The surface this binder covers, on an oxygenase from Bacillales, is built around a short helix carrying a tryptophan among charged side chains. Arginine-bearing loops flank it, and several strands and another helix lie alongside.

The target sequence: MQTDVNSNADILKAIMGSYPTGVTIITTEDVEGKPAGLTANSFVSVSLEPLLVLFCVDARAGSLKAFRQAGRFAVHILAEDQNEVCWRFSSREPNKFDDVEWSWSERRLPILPQSLGLMECQTVQTVEAGDHTIFIGEVVHIEKTDKNPLLYFRRKVGSIPPNWFE

The starting design, an 88-residue minibinder: HMTEEERERAEELAELAEELGELVEKYSAEEIAESISEEEGDEDFDLDEAREFVREFLRAAAELGLPEVRAVAYQILAVLEGGDLLNQ

The binder's fourth helix lies along target residues E84 to E93, its first helix reaches target R155 and K156, and its tail runs toward target Y152. Every structure and outcome here is a computer's prediction, with no lab measurement behind it. Each mutant is compared with the parent sequence, meaning the best design so far.

The first mutant is V24->L/E25->D/R70->H. Binder V24 hydrogen-bonds through its backbone to target R155, while E25 and R70 form salt bridges with target K156 and E84, respectively. What these changes do to predicted binding is weaken it greatly. The binder cannot be placed reliably, so there are no new contacts to inspect. Disrupted charge pairing is a plausible cause.

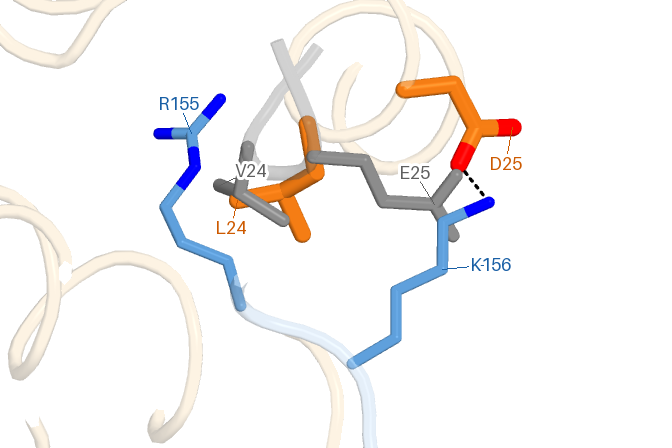
E25->D and V24->L near target R155 and K156, with old side chains gray, new ones orange and target residues blue. Here and below, any dashes link polar atoms that lie close in one sampled model; the text goes by what most predictions agree on, which may be fewer bonds.

In A71->P/A78->I/L86->K, the binder's original A71 rests on target E84, A78 on target S90, and L86 on target K13, M16 and Y152. It seems that these changes are very unfavorable to modelled binding, and no dependable arrangement emerges. Proline may distort the helix, isoleucine may crowd the interface, and lysine brings positive charge toward target K13.

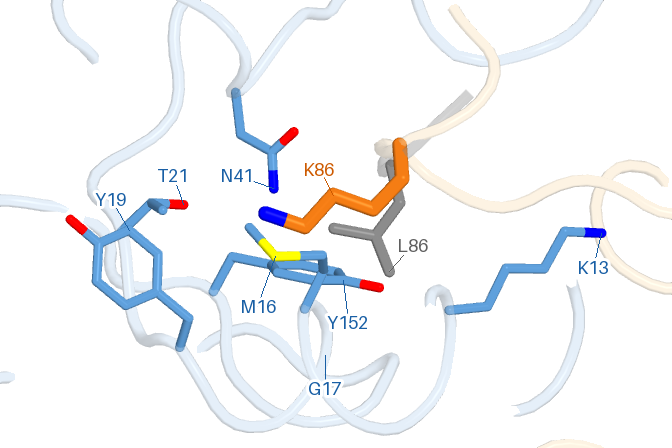
L86->K with target residues including K13, M16 and Y152.

E68->Q/A71->K/Y74->V alters the fourth helix. Binder E68 has no steady partner, A71 touches target E84, and Y74 lies against target W87, R88 and E93, hydrogen-bonding to R88. Set against the parent sequence, this mutant's predicted binding is far inferior, and its position is uncertain. Valine probably cannot cover what the ring covered, though the other changes may contribute.

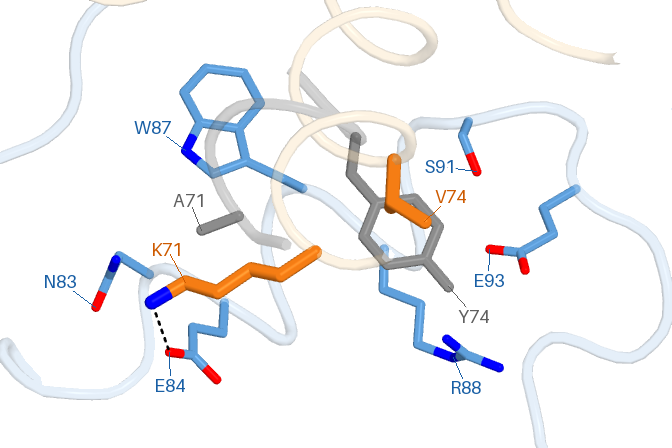
Y74->V and A71->K with target N83, E84, W87, R88, S91 and E93.

Next is E25->K/L77->K/E81->S. Binder E25 pairs with target K156, and L77 touches target E93. Binder E81 lies against target R92 and bonds to its backbone, close to the negative E93. The computed verdict is a much looser binder, with no trustworthy placement. Reversing the charge opposite K156 could explain this, as could serine's short reach. The starting design remains the parent sequence.

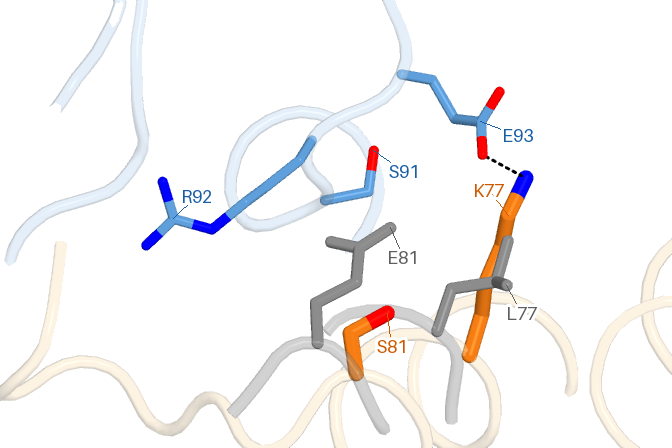
E81->S and L77->K beside target S91, R92 and E93.

Q75->H/E81->Q/Q88->N revisits that glutamate beside target R92 and E93. Binder Q75 touches target W87 and bonds to the R155 backbone, while Q88 touches target A40 and bonds to the S90 backbone. What this mutant does to predicted binding is improve it, and it becomes the parent sequence.

Binder Q81 keeps the R92 contacts and now hydrogen-bonds to target E93. Binder H75 stays on W87 without the R155 bond, N88 bonds to the backbone of target C56, and Y74 loses touch with E93. Turning a repulsion into a hydrogen bond is an attractive explanation, but no change is tested alone.

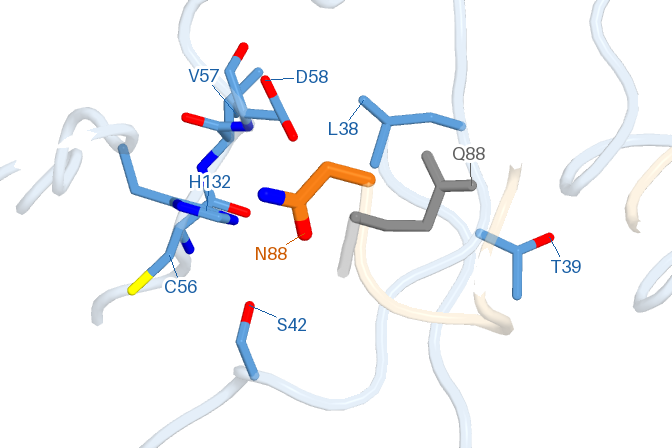
Q88->N with target residues including T39, C56, D58 and H132.

In D48->E/A71->S/L85->V, binder D48 has no steady contact, A71 touches target N83 and E84, and L85 at this point rests on target Y152. The predicted effect on binding is to strengthen it, so all three changes carry forward.

Binder S71 hydrogen-bonds to target N83. Binder V85 nestles among target T39, N41, W87 and Y152 and pairs its backbone with that of N41, while neighboring binder D84 gains a bond to Y152. The new E48 still has no partner, so the added hydroxyl and the better-seated tail are the likelier contributors.

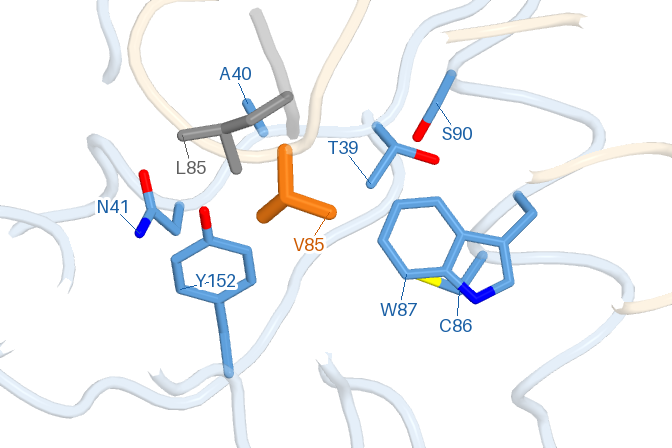
L85->V with target residues including T39, N41, W87 and Y152.

V24->I/A78->D/Q81->E changes a valine whose backbone bonds to target R155, an alanine against target S90 and S91, and the glutamine linking target R92 and E93. This combination appears strongly unfavorable to modelled binding. The binder shifts, with I24 keeping its bond, D78 meeting target W87 and S90, and E81 forming a salt bridge with R92 but no bond to E93. Partly burying an aspartate and adding negative charge near E93 may cost more than that bridge returns.

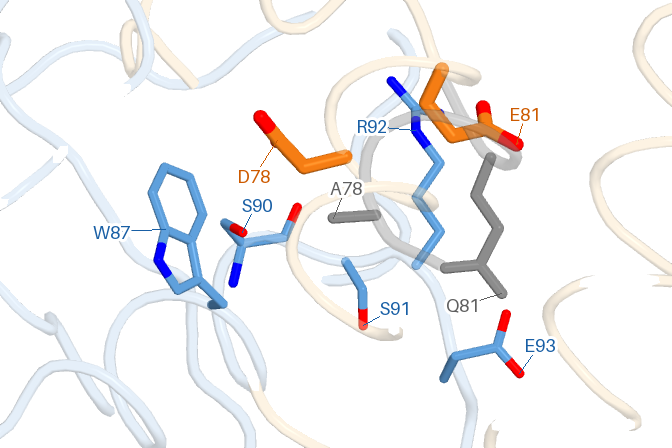
Q81->E and A78->D with target W87, S90, S91, R92 and E93.

Y74->W replaces the tyrosine that lies on target W87 and R88 and hydrogen-bonds to the latter. Compared with the parent sequence, its predicted binding is superior, and the change is kept. The tryptophan spreads across target E84, W87, R88, S91 and E93. Here the credit belongs to a single change: broader coverage apparently outweighs losing both the tyrosine's hydrogen bond and a backbone bond from binder E25 to target R155.

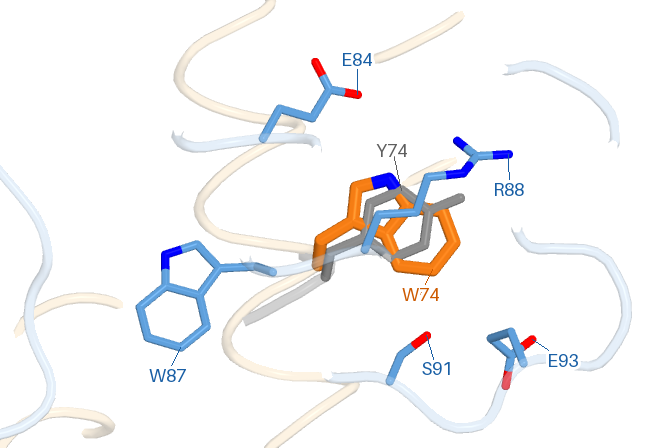
Y74->W with target E84, W87, R88, S91 and E93.

L77->Y puts a ring one helical turn along, where leucine touches target E93. The prediction comes back as a much looser binder. The tyrosine hydrogen-bonds to E93, but that glutamate loses its salt bridge with binder R55 and its bond with binder Q81. The larger side chain seems to displace better partners, a reminder to judge a new hydrogen bond by what it replaces.

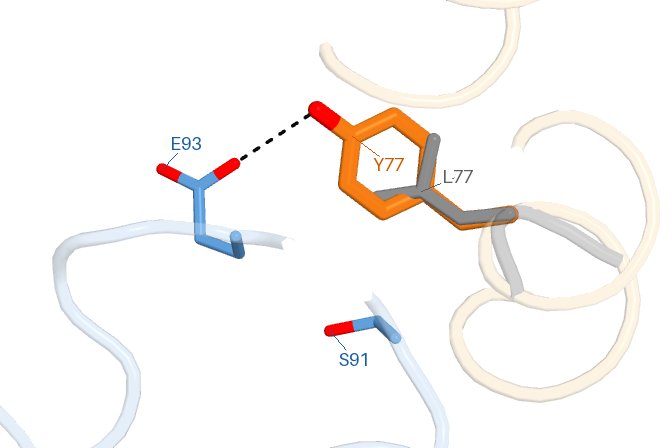
L77->Y beside target S91 and E93.

In E25->K/H75->Y/Q81->N, binder E25 starts out paired with target K156, and Q81 with target R92 and E93. Binder H75 touches target W87 and, in this parent sequence, bonds to the R155 backbone. What the mutant does to expected binding is reduce it sharply. Binder K25 faces a like charge, Y75 keeps only W87, and N81 holds E93 but trades R92 for the target S91 backbone. Binder V24 and Y27 also release R155, suggesting that this whole edge loosens.

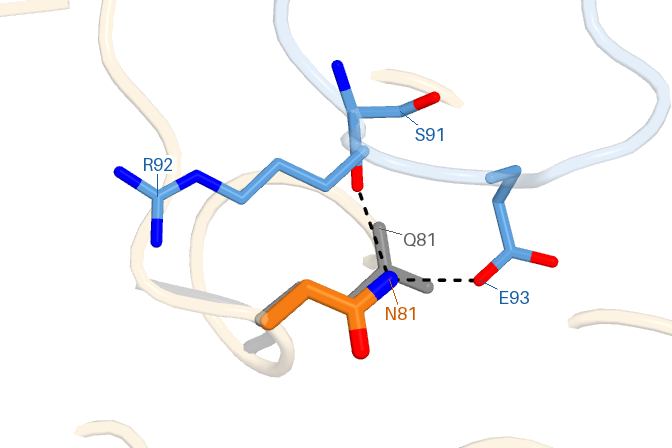
Q81->N beside target S91, R92 and E93.

E68->K/R70->Q/V85->I alters a glutamate that grazes target N83, the arginine paired with target E84, and the valine seated by target N41. Their effect on computed binding is to weaken it. Binder K68 finds no steady partner, and Q70 only brushes E84. Binder I85 reaches further, to target V23, A40 and C86, but loses the backbone bond to N41. The extra packing probably fails to repay the lost polar contacts.

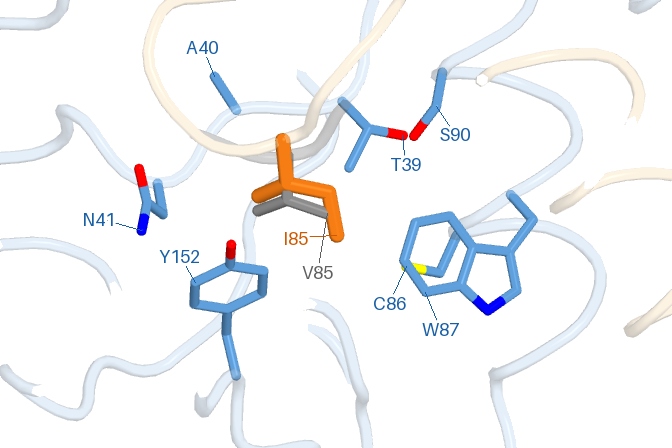
V85->I with target residues including A40, N41, C86 and Y152.

With V24->Q/K26->E/H75->S, attention turns to target R155, which binder V24 and H75 bond to and K26 only skims. H75 also leans on target W87. These changes seem unfavorable to predicted binding. Binder Q24 and E26 behave like their predecessors, while S75 touches W87 but misses the R155 backbone. Serine's shorter reach is the most visible suspect, though it is not isolated.

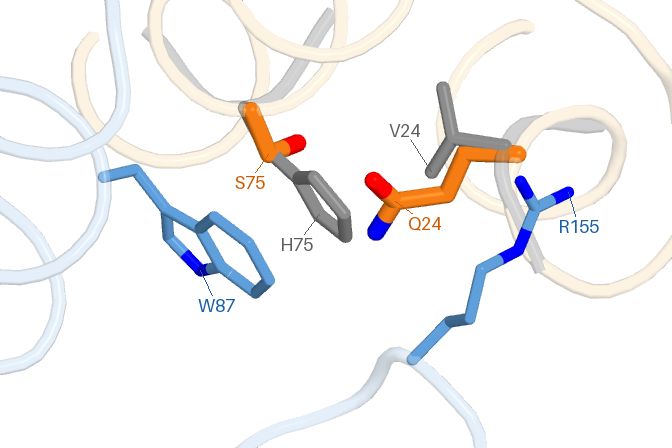
H75->S and V24->Q with target W87 and R155.

N88->L changes the binder's terminal residue, which hydrogen-bonds to the backbones of target T39 and D58. Set beside the parent sequence, its predicted binding is about the same, and asparagine stays. The leucine moves to target L12, K13 and M16, while binder N87 picks up bonds to the target T39 and N41 backbones. The tail apparently exchanges one arrangement for another of similar worth.

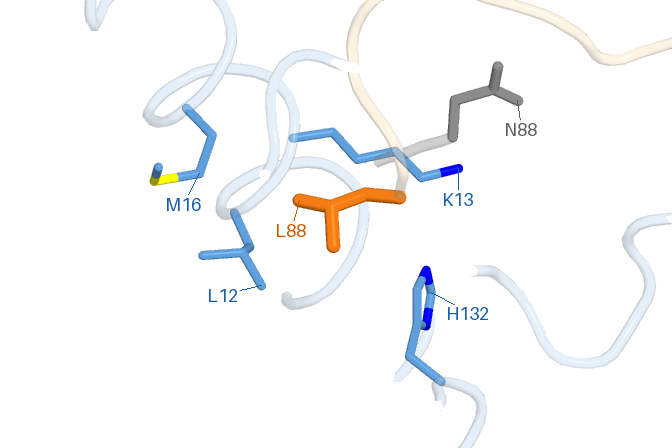
N88->L with target L12, K13, M16 and H132, the old binder laid onto the new pose.

G83->A adds a methyl group to a loop residue that lightly touches target S90. The computed result is a binder roughly on par with the parent sequence, so glycine is retained. Alanine merely grazes target S90 and R92, and binder V85 loses its backbone bond to target N41. The contacts do not explain why that loss costs so little.

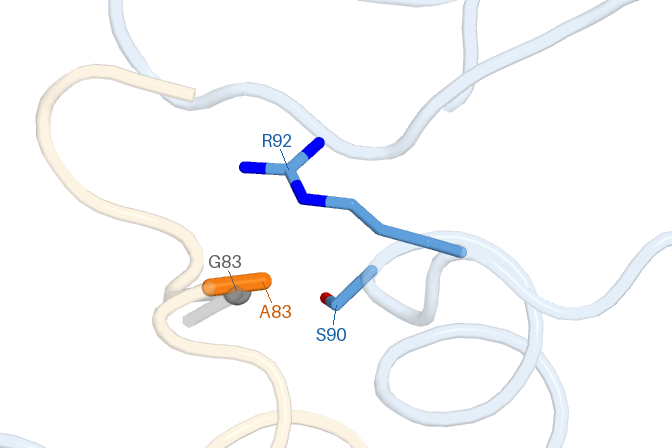
G83->A near target S90 and R92.

L77->R/L86->K/N88->H replaces the leucine on target E93, the leucine on target K13, M16 and Y152, and the asparagine bonded to target T39 and D58. What this mutant does to predicted binding is reduce it greatly, leaving no reliable model of the complex. Both leucines have been replaced in earlier unfavorable mutants, which suggests that their nonpolar shapes matter.

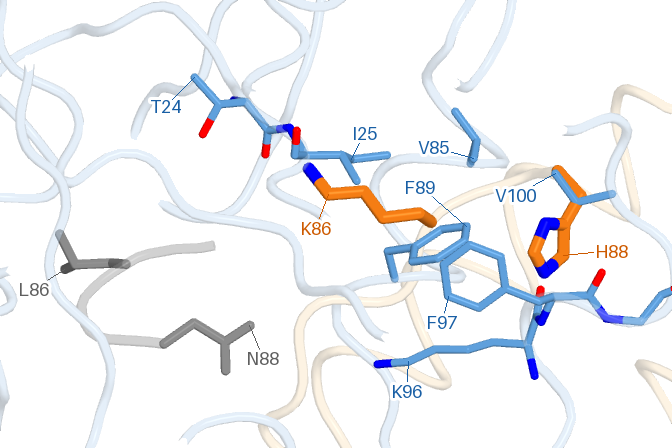
L86->K and N88->H, with the mutant laid onto the earlier design's pose and target residues including F89, K96 and F97 drawn.

The best design overall is the one produced by Y74->W. It carries D48->E/A71->S/Y74->W/Q75->H/E81->Q/L85->V/Q88->N, has a confidently modelled interface, and is predicted to bind far better than the start.

Its sequence: HMTEEERERAEELAELAEELGELVEKYSAEEIAESISEEEGDEDFDLEEAREFVREFLRAAAELGLPEVRSVAWHILAVLQGGDVLNN

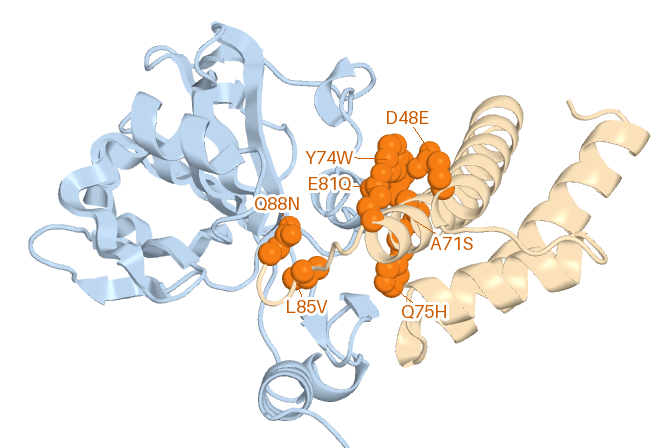
The whole final complex, with the target pale blue, the binder pale orange and side chains that differ from the start as orange spheres.

For this target, the predictions favor a broad aromatic at binder position 74, with tryptophan covering target W87, R88 and their neighbors. Around target E93 they favor leucine at binder 77, leaving room for binder R55 and a neutral Q81. Evidence from combined changes also supports small residues at binder 71 and 78, histidine at 75, and complementary charges, with binder E25 facing target K156 and binder R70 facing target E84. In the tail, the preferred design seats V85 by target N41 and L86 against target M16 and Y152, while positions 83 and 88 tolerate the single changes tried.

The predictions argue against tyrosine at binder 77. They also disfavor combinations that break those salt bridges, put lysine in place of the interface leucines, add bulk or charge at 78, or give up the backbone hydrogen bonds around target R155.